One leucine, on a loop of the target, meets side chains from the framework, CDR2 and CDR3 of a nanobody at once. The target is an RlpA-like double-psi beta-barrel protein from the fungus Metarhizium.

Target sequence: MYSITTAVAAILALTLTAKAQTISGQFTHYDIGLVACGETHDNTEMVAAISKDRFGPSTTLCGRKLRIHYEDKSAEVTIVDSCQDCSSSSLDLSPAAFTALVGSHEPGRVDGTWEFI

Starting nanobody: QVQLVESGGGLVQAGGSLKVSCAASGRTDSIHFMAWFRQAPGKEREFVSGIFWFGNTYYADSVKGRFTISRDNTKNTVSLQMDSLKPEDTAVYYCAAHIRTPGGSLLREENYYWGQGTQVTVSS

This is the structural model for those sequences.
């Protein structure tokens, strides 16, 4: 008699995966100045723009922190701005934030992950 | 493809008031930031005031307390109310609009769509 018990293990693996808030997307960089959250920032600050659809019609996300990851590096950034043409999974980083993760500005765009903290 | 048309410029006595307006058409739902810049004869174009799509405003120090920017989203119109005008405010006033793309900066003039300008003259 052959055992029929091998099908159950696959269902348990799906139920044990925690819902990660980790988002896979792309990082770009831009020169900071006037930002949607209402203050002026500069290129040395650890700040980012999030997509317009996540940012919404208010300043609710302003000051919210993100953890960003690239290869073995991570950093913390503060949302201060909105990016109209960014996908919902992408961030437009300050030069300081991009350099901290990537090591240079030579790449205009890299793949990475991020989550809300 | 955003088109901007300014109106409301003119001649006014020092201490007086004037309102300039800017009507936007085309891709207006994509506009992130609208601004007024001005250029006096022999000078570089300078930022005056701007407004984000959800209402946050900015002013150059030289105009704070005297100028008020506002937006009417139903008409896609941005206005600049200019009070307590001085001869130093004499300039061509340009409306500008920014569509925010990844890597685009509000600090760079090439990232804006521009109107044709309207003359404001303040006599002493």
């Amino acid at each position: 008699m052959y055992s029929i018990t091998t099908a159950v293990a696959a269902i348990l693996a799906l139920t044990l995966t925690a819902k990660a808030q980790t988002i896979s997307g792309q990082f770009t960089h831009y020169d900071i100045g006037l930002v949607a959250c209402g203050e002026t920032h500069d290129n040395t600050e650890m700040v980012a723009a999030i997509s317009k659809d996540r940012f919404g019609p208010s300043t609710t996300l302003c000051g919210r922190k993100l953890r960003i990851h690239y290869e073995d590096k991570s950093a913390e950034v503060t949302i201060v701005d909105s990016c109209q043409d960014c996908s919902s999974s992408s961030l437009d980083l300050s030069p300081a934030a991009f350099t901290a993760l990537v090591g240079s500005h030579e790449p205009g765009r890299v793949d990475g992950t991020w989550e809300f903290i | 493809q955003v088109q901007l048309v300014e109106s409301g410029g003119g001649l006014v006595q020092a201490g007086g008031s004037l309102k300039v307006s800017c009507a936007a058409s085309g891709r207006t739902d994509s506009i992130h930031f609208m601004a007024w810049f001005r250029q006096a004869p022999g000078k570089e174009r300078e930022f005056v005031s701007g407004i984000f799509w959800f209402g946050n405003t900015y002013y150059a120090d030289s105009v704070k307390g005297r100028f008020t920017i506002s937006r009417d989203n139903t008409k896609n119109t941005v206005s600049l109310q200019m009070d307590s005008l001085k001869p130093e405010d004499t300039a061509v006033y340009y409306c500008a609009a920014h569509i925010r793309t990844p890597g685009g900066s509000l600090l760079r003039e090439e990232n804006y769509y521009w109107g044709q300008g309207t003359q404001v003259t303040v006599s002493s």

That leucine is the target's Leu34. Both chains are numbered sequentially, without an antibody numbering scheme, and every mutation is in the nanobody. All structures and effects on binding here are computed, not measured.

## Round 1: Y58K

What does Y58K do in CDR2? Predicted binding is reduced, and the starting design remains the running best. The tyrosine lies against the target's Leu34 and Gly38 and hydrogen-bonds to the backbone of Val35, Gly38 and Glu39. The lysine variant cannot be placed reliably, but a flexible chain may be a poor substitute for a flat ring.

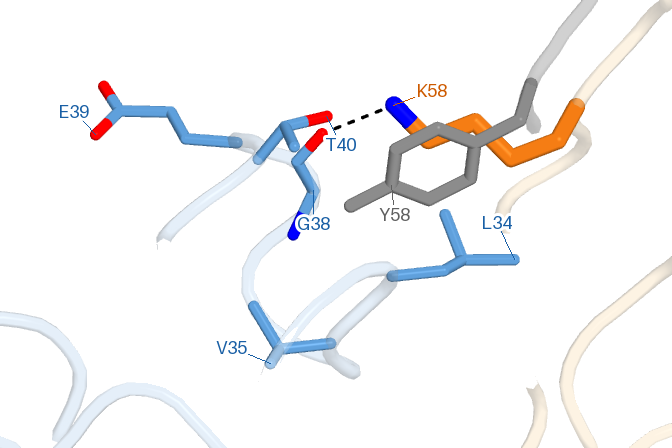
Y58K near the target's Leu34, Val35, Gly38 and Glu39, with the old side chain gray, the new one orange and target residues blue. Each close-up shows one of several predicted models, with close polar atoms joined by dashes; a bond that most other predictions lack is treated as absent in the text.

## Round 2: F52L/L107R

How does F52L/L107R fare? It comes out behind in the prediction and is dropped. The nanobody's Phe52 covers the target's Val35 and Ala36, while its Leu107 rests on the target's Gly33. The variant has no dependable modelled pose, and neither mutation can be blamed individually.

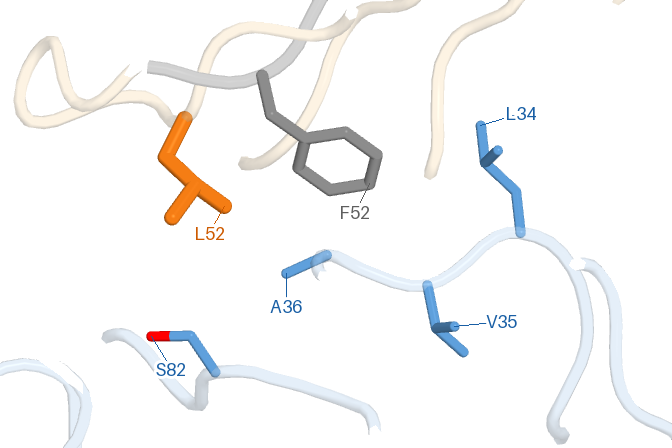
F52L beside the target's Leu34, Val35 and Ala36.

## Round 3: N56V

What follows from N56V in CDR2? The modelled interface improves, giving a new running best. Asparagine's hydrogen bond to the backbone of target Ala36 goes, and valine only grazes Ala36, Gly38 and Thr59. Elsewhere, the nanobody's Phe33 reaches target Leu34, while its Arg100 loses a hydrogen bond to target Tyr30. The benefit may be indirect.

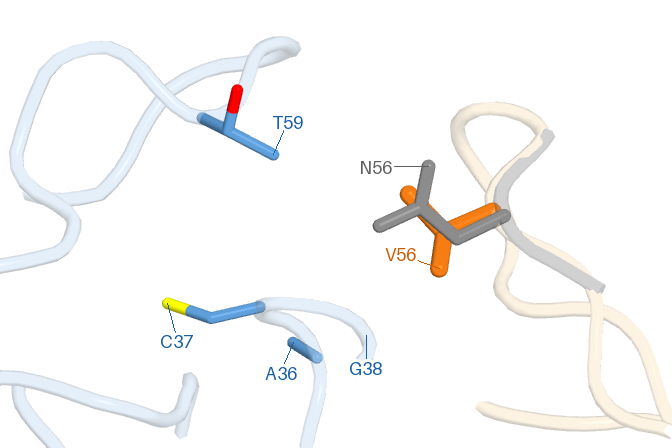
N56V near the target's Ala36, Gly38 and Thr59.

## Round 4: P102V

How does CDR3 respond to P102V? The mutation is predicted to be deleterious, so proline stays. Valine keeps proline's contacts with the target's Thr28, Asp85 and Cys86 but loses Cys83, and the nanobody's Thr101 leaves target Asp85. Removing proline's backbone constraint may shift the loop in this design.

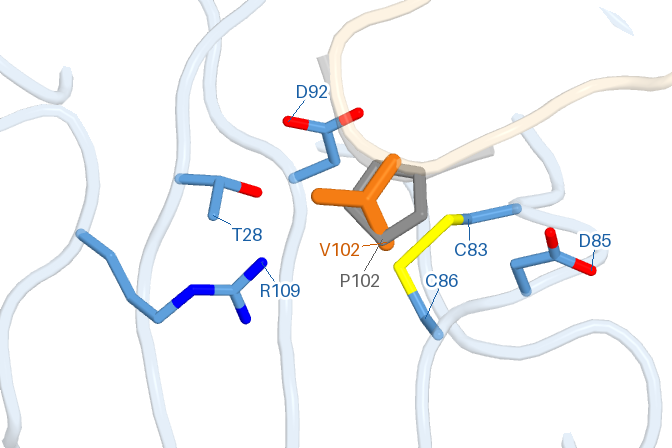
P102V among the target's Thr28, Cys83, Asp85 and Cys86.

## Round 5: T101L

What about T101L, next door? This variant is expected to be a weaker binder and is set aside. Both side chains touch the target's Asp85, but leucine offers that acid no polar group. The nanobody's Phe33 and Leu107 also lose contact with target Leu34 and Gly33, respectively.

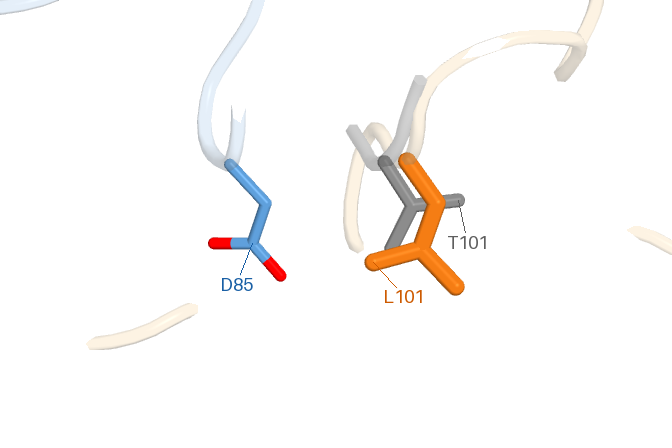
T101L beside the target's Asp85.

## Round 6: G103S

What does G103S change in CDR3? Predicted binding is essentially unchanged, and glycine is retained. Serine preserves the backbone hydrogen bond to the target's Asp92 and adds a bond to the backbone of target His29. The extra bond may only repay the cost of taking the hydroxyl out of water.

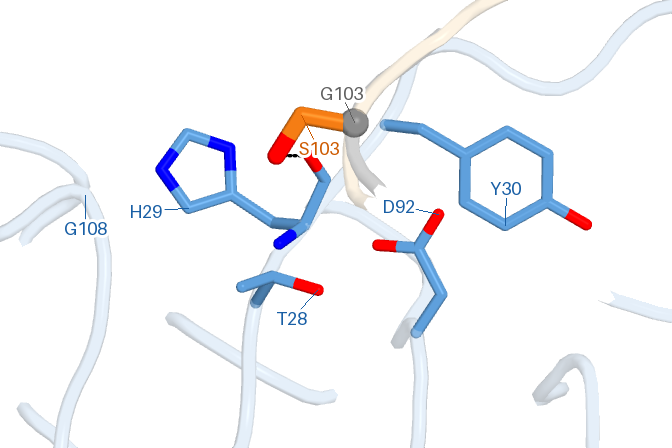
G103S near the target's His29 and Asp92.

## Round 7: G104S

And G104S, one position along? It comes out ahead in the prediction and joins the running best. Glycine and serine alike only brush the target's Tyr30 and Asp92, so contacts do not explain the gain. Serine might steady CDR3 by limiting backbone freedom.

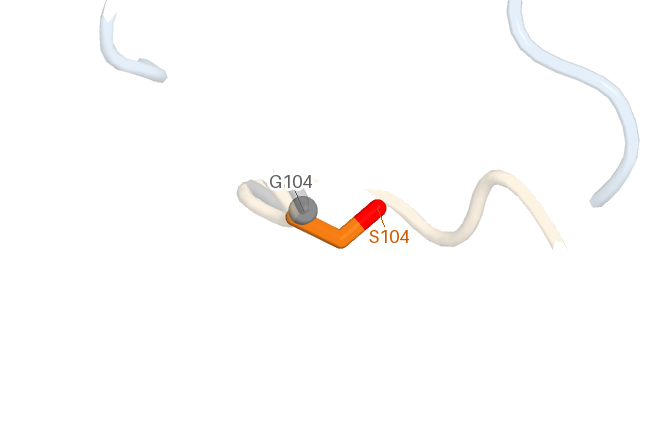
G104S, with no target residue close enough to be drawn.

## Round 8: F52I/Y58H

What happens with F52I/Y58H in CDR2? The pair is predicted to be neutral and is not adopted. Isoleucine keeps contact with the target's Ala36 but loses Val35. Histidine still meets target Leu34 and Gly38 and bonds to the Val35 backbone, but drops the bond to Glu39. Target Gln84 gains a hydrogen bond from the nanobody's Trp53 and loses one from its Asp29 backbone. A neutral total could hide opposing effects.

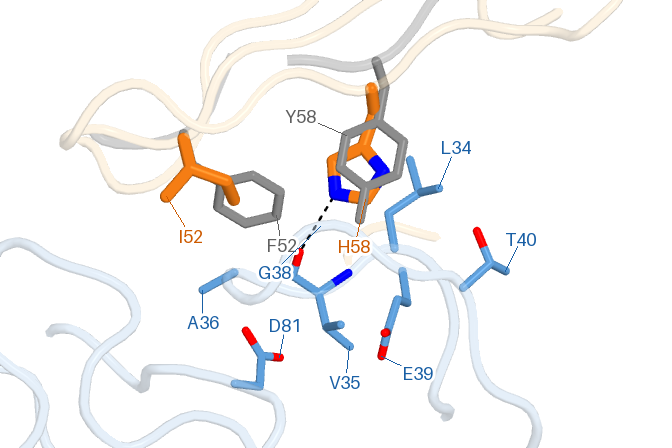
F52I/Y58H along the target's Leu34, Val35, Ala36, Gly38 and Glu39.

## Round 9: I99M

How does I99M affect the design? Predicted binding is improved, and methionine is carried forward. This CDR3 position merely skims the target, at Asp85 before and Gln84 after. The nanobody's His32 gains a hydrogen bond to the backbone of target Ser82, while its Asp29 and Arg100 lose backbone bonds to target Gln84 and Asp85, respectively, and its Pro102 leaves target Thr28. These mixed shifts offer no clear explanation.

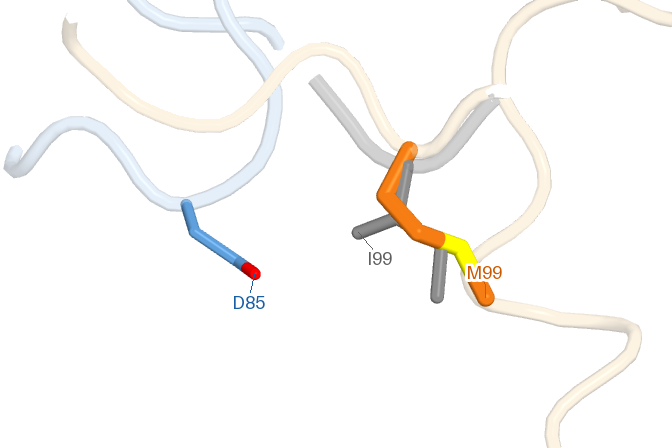
I99M near the target's Asp85.

## Round 10: Y58H

What does Y58H do alone? The variant is expected to be a stronger binder and becomes the running best. Like tyrosine, histidine lies against the target's Leu34, Gly38 and Glu39 and bonds to the Val35 backbone, though the bonds to the Gly38 and Glu39 backbone disappear. Together with the lysine result, this suggests that a polar ring matters more than extra hydrogen bonds.

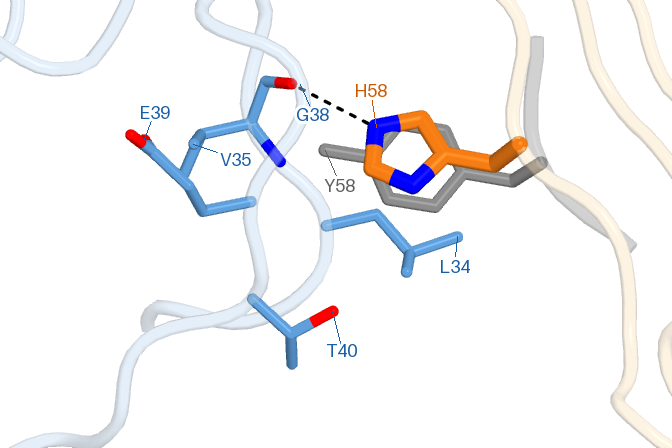
Y58H beside the target's Leu34, Val35, Gly38 and Glu39.

## Round 11: F54W/R100H

Where does F54W/R100H lead? The modelled interface deteriorates sharply, and both mutations are discarded. In CDR2, tryptophan keeps the target's Ala36 and Phe55, adding an Ala36 backbone bond and contact with Ser82, but abandons Pro57, Ser58 and Thr59. In CDR3, histidine hydrogen-bonds to target Asp92 and the nearby backbone, but arginine's salt bridges to Asp81 and Asp92 vanish, as does its bond to Tyr30. Either mutation could contribute.

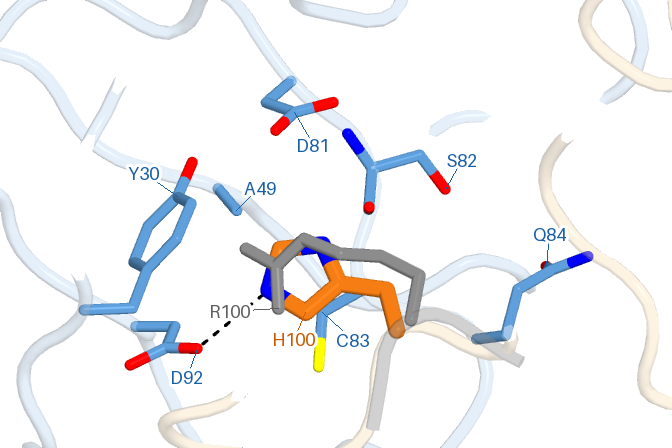
R100H among the target's Tyr30, Asp81, Ser82, Gln84 and Asp92.

## Round 12: T101L

How does T101L fare in the updated design? It again comes out behind in the prediction, so threonine stays. Leucine still touches the target's Asp85, this time with no losses elsewhere. The repeat suggests that a small polar side chain suits this acidic neighbor better than a larger hydrophobic one.

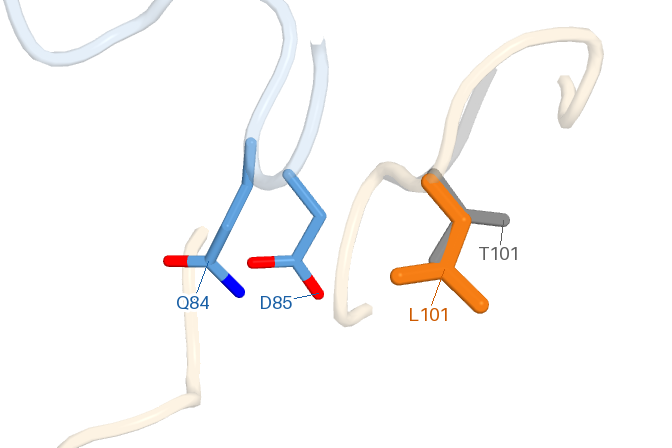
T101L near the target's Gln84 and Asp85.

## Round 13: R100N

What is the effect of R100N? Predicted binding is greatly reduced, and arginine is kept. Asparagine only grazes the target's Gln84 and Asp85, giving up the salt bridges to Asp81 and Asp92, the contacts with Tyr30 and Cys83, and the Gln84 backbone bond. The nanobody's Phe54 also leaves target Thr59. This position appears to need arginine's reach and positive charge, which histidine also fails to match.

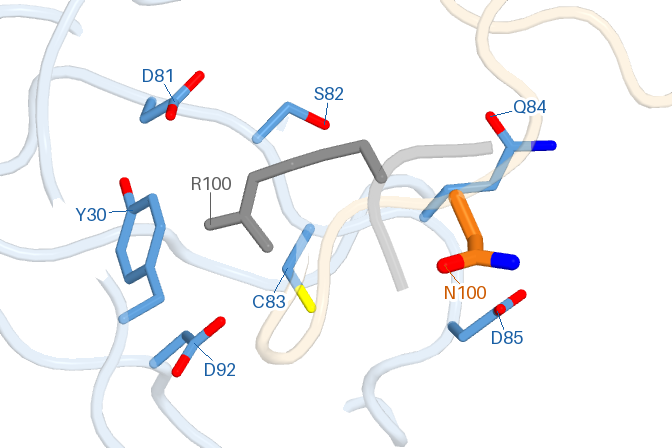
R100N among the target's Tyr30, Asp81, Cys83, Gln84 and Asp92.

## Round 14: F52V

What comes of F52V? It is predicted to be strongly deleterious and is not kept. Valine reaches the target's Ala36 but not Val35. The nanobody's Phe33 gains contact with target Leu34, while its His32 loses the bond to the target's Ser82 backbone. Phenylalanine's broad ring probably fills this hydrophobic patch better. Isoleucine also lost Val35, but it is larger than valine, and Y58H may have masked its cost.

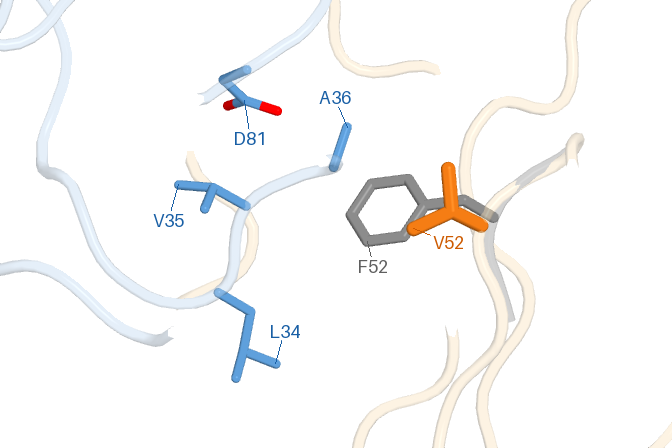
F52V beside the target's Val35 and Ala36.

## Round 15: P102V/R108A

What does P102V/R108A bring to CDR3? The pair is predicted to be beneficial and enters the running best. Valine now touches the target's Thr28, Cys83 and Cys86 and makes a backbone hydrogen bond to Asp85, plausibly through the amide hydrogen that proline lacks. Alanine gives up arginine's salt bridge to target Asp31 and makes no lasting contact. The nanobody's His32 gains a hydrogen bond to target Ser82. P102V alone fell behind in an earlier design, so R108A or the intervening mutations may matter, and the credit cannot be divided.

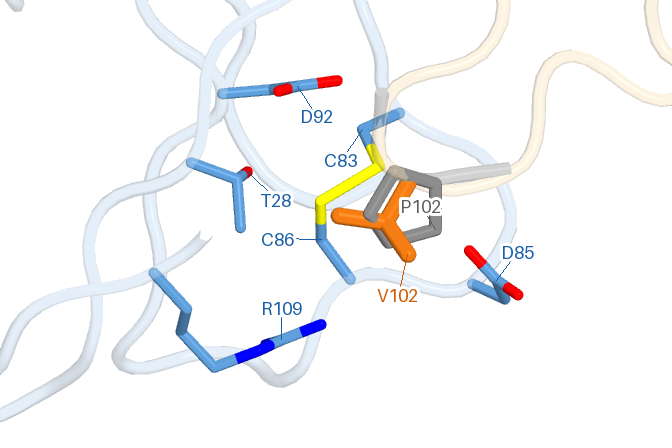
P102V near the target's Thr28, Cys83, Asp85 and Cys86.

## Round 16: L106I/L107V

How does CDR3 take L106I/L107V? The variant comes out far behind in the prediction and is dropped. Isoleucine still meets the target's Leu34, but valine only skims the loop where Leu107 rested on target Ile32 and Gly33. The nanobody's His32 loses its packing against target Lys52 and Gln84 and a bond to Ser82. New hydrogen bonds, from His32 to target Gln84 and from the nanobody's Arg100 to target Tyr30, do not compensate. Shorter reach or branching close to the backbone may be responsible, but the two mutations are not separated.

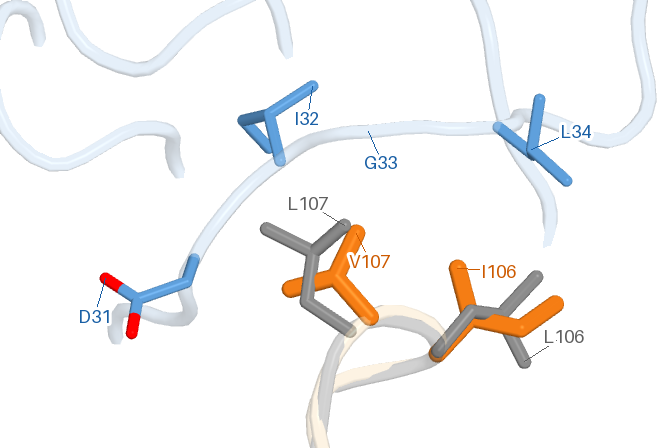
L106I/L107V along the target's Asp31, Ile32, Gly33 and Leu34.

## What this target wants

The overall best design carries N56V/Y58H/I99M/P102V/G104S/R108A. It has a confidently modelled interface and is expected to be a much stronger binder than the start.

Final nanobody: QVQLVESGGGLVQAGGSLKVSCAASGRTDSIHFMAWFRQAPGKEREFVSGIFWFGVTHYADSVKGRFTISRDNTKNTVSLQMDSLKPEDTAVYYCAAHMRTVGSSLLAEENYYWGQGTQVTVSS

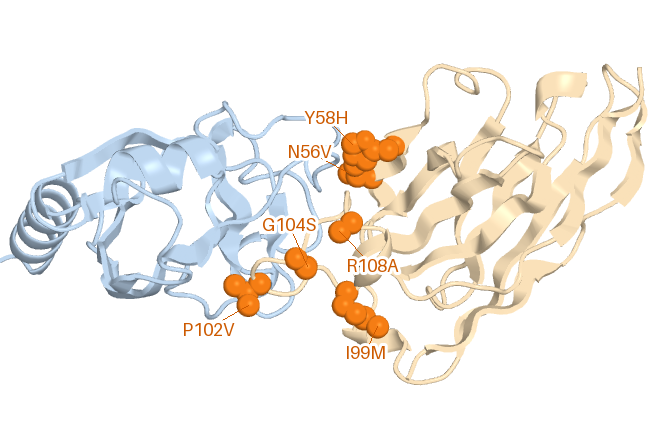
The final complex, with the target pale blue, the nanobody pale orange and side chains that differ from the start as orange spheres.

The predictions favor a long, positive side chain at nanobody position 100, where arginine bridges the target's Asp81 and Asp92. Around it, they favor small, polar Thr101 beside target Asp85, and Ser104. Met99 and Val56 also help despite little direct contact. Val102 is supported only alongside Ala108 in the later design.

Along the target's loop from Ile32 to Glu39, the predictions favor rings and hydrophobic bulk: the nanobody's Phe52 over Val35 and Ala36, a polar ring at position 58, preferably histidine, and the leucine pair at 106 and 107. The nanobody's His32, Phe47, Trp53 and Phe54 also carry contacts, though none is tested alone.

The changes to avoid, by these predictions, are a shorter or uncharged residue at 100, valine at 52, lysine at 58, leucine at 101, and L106I/L107V together. Extra hydrogen bonds alone are no reliable route to stronger predicted binding.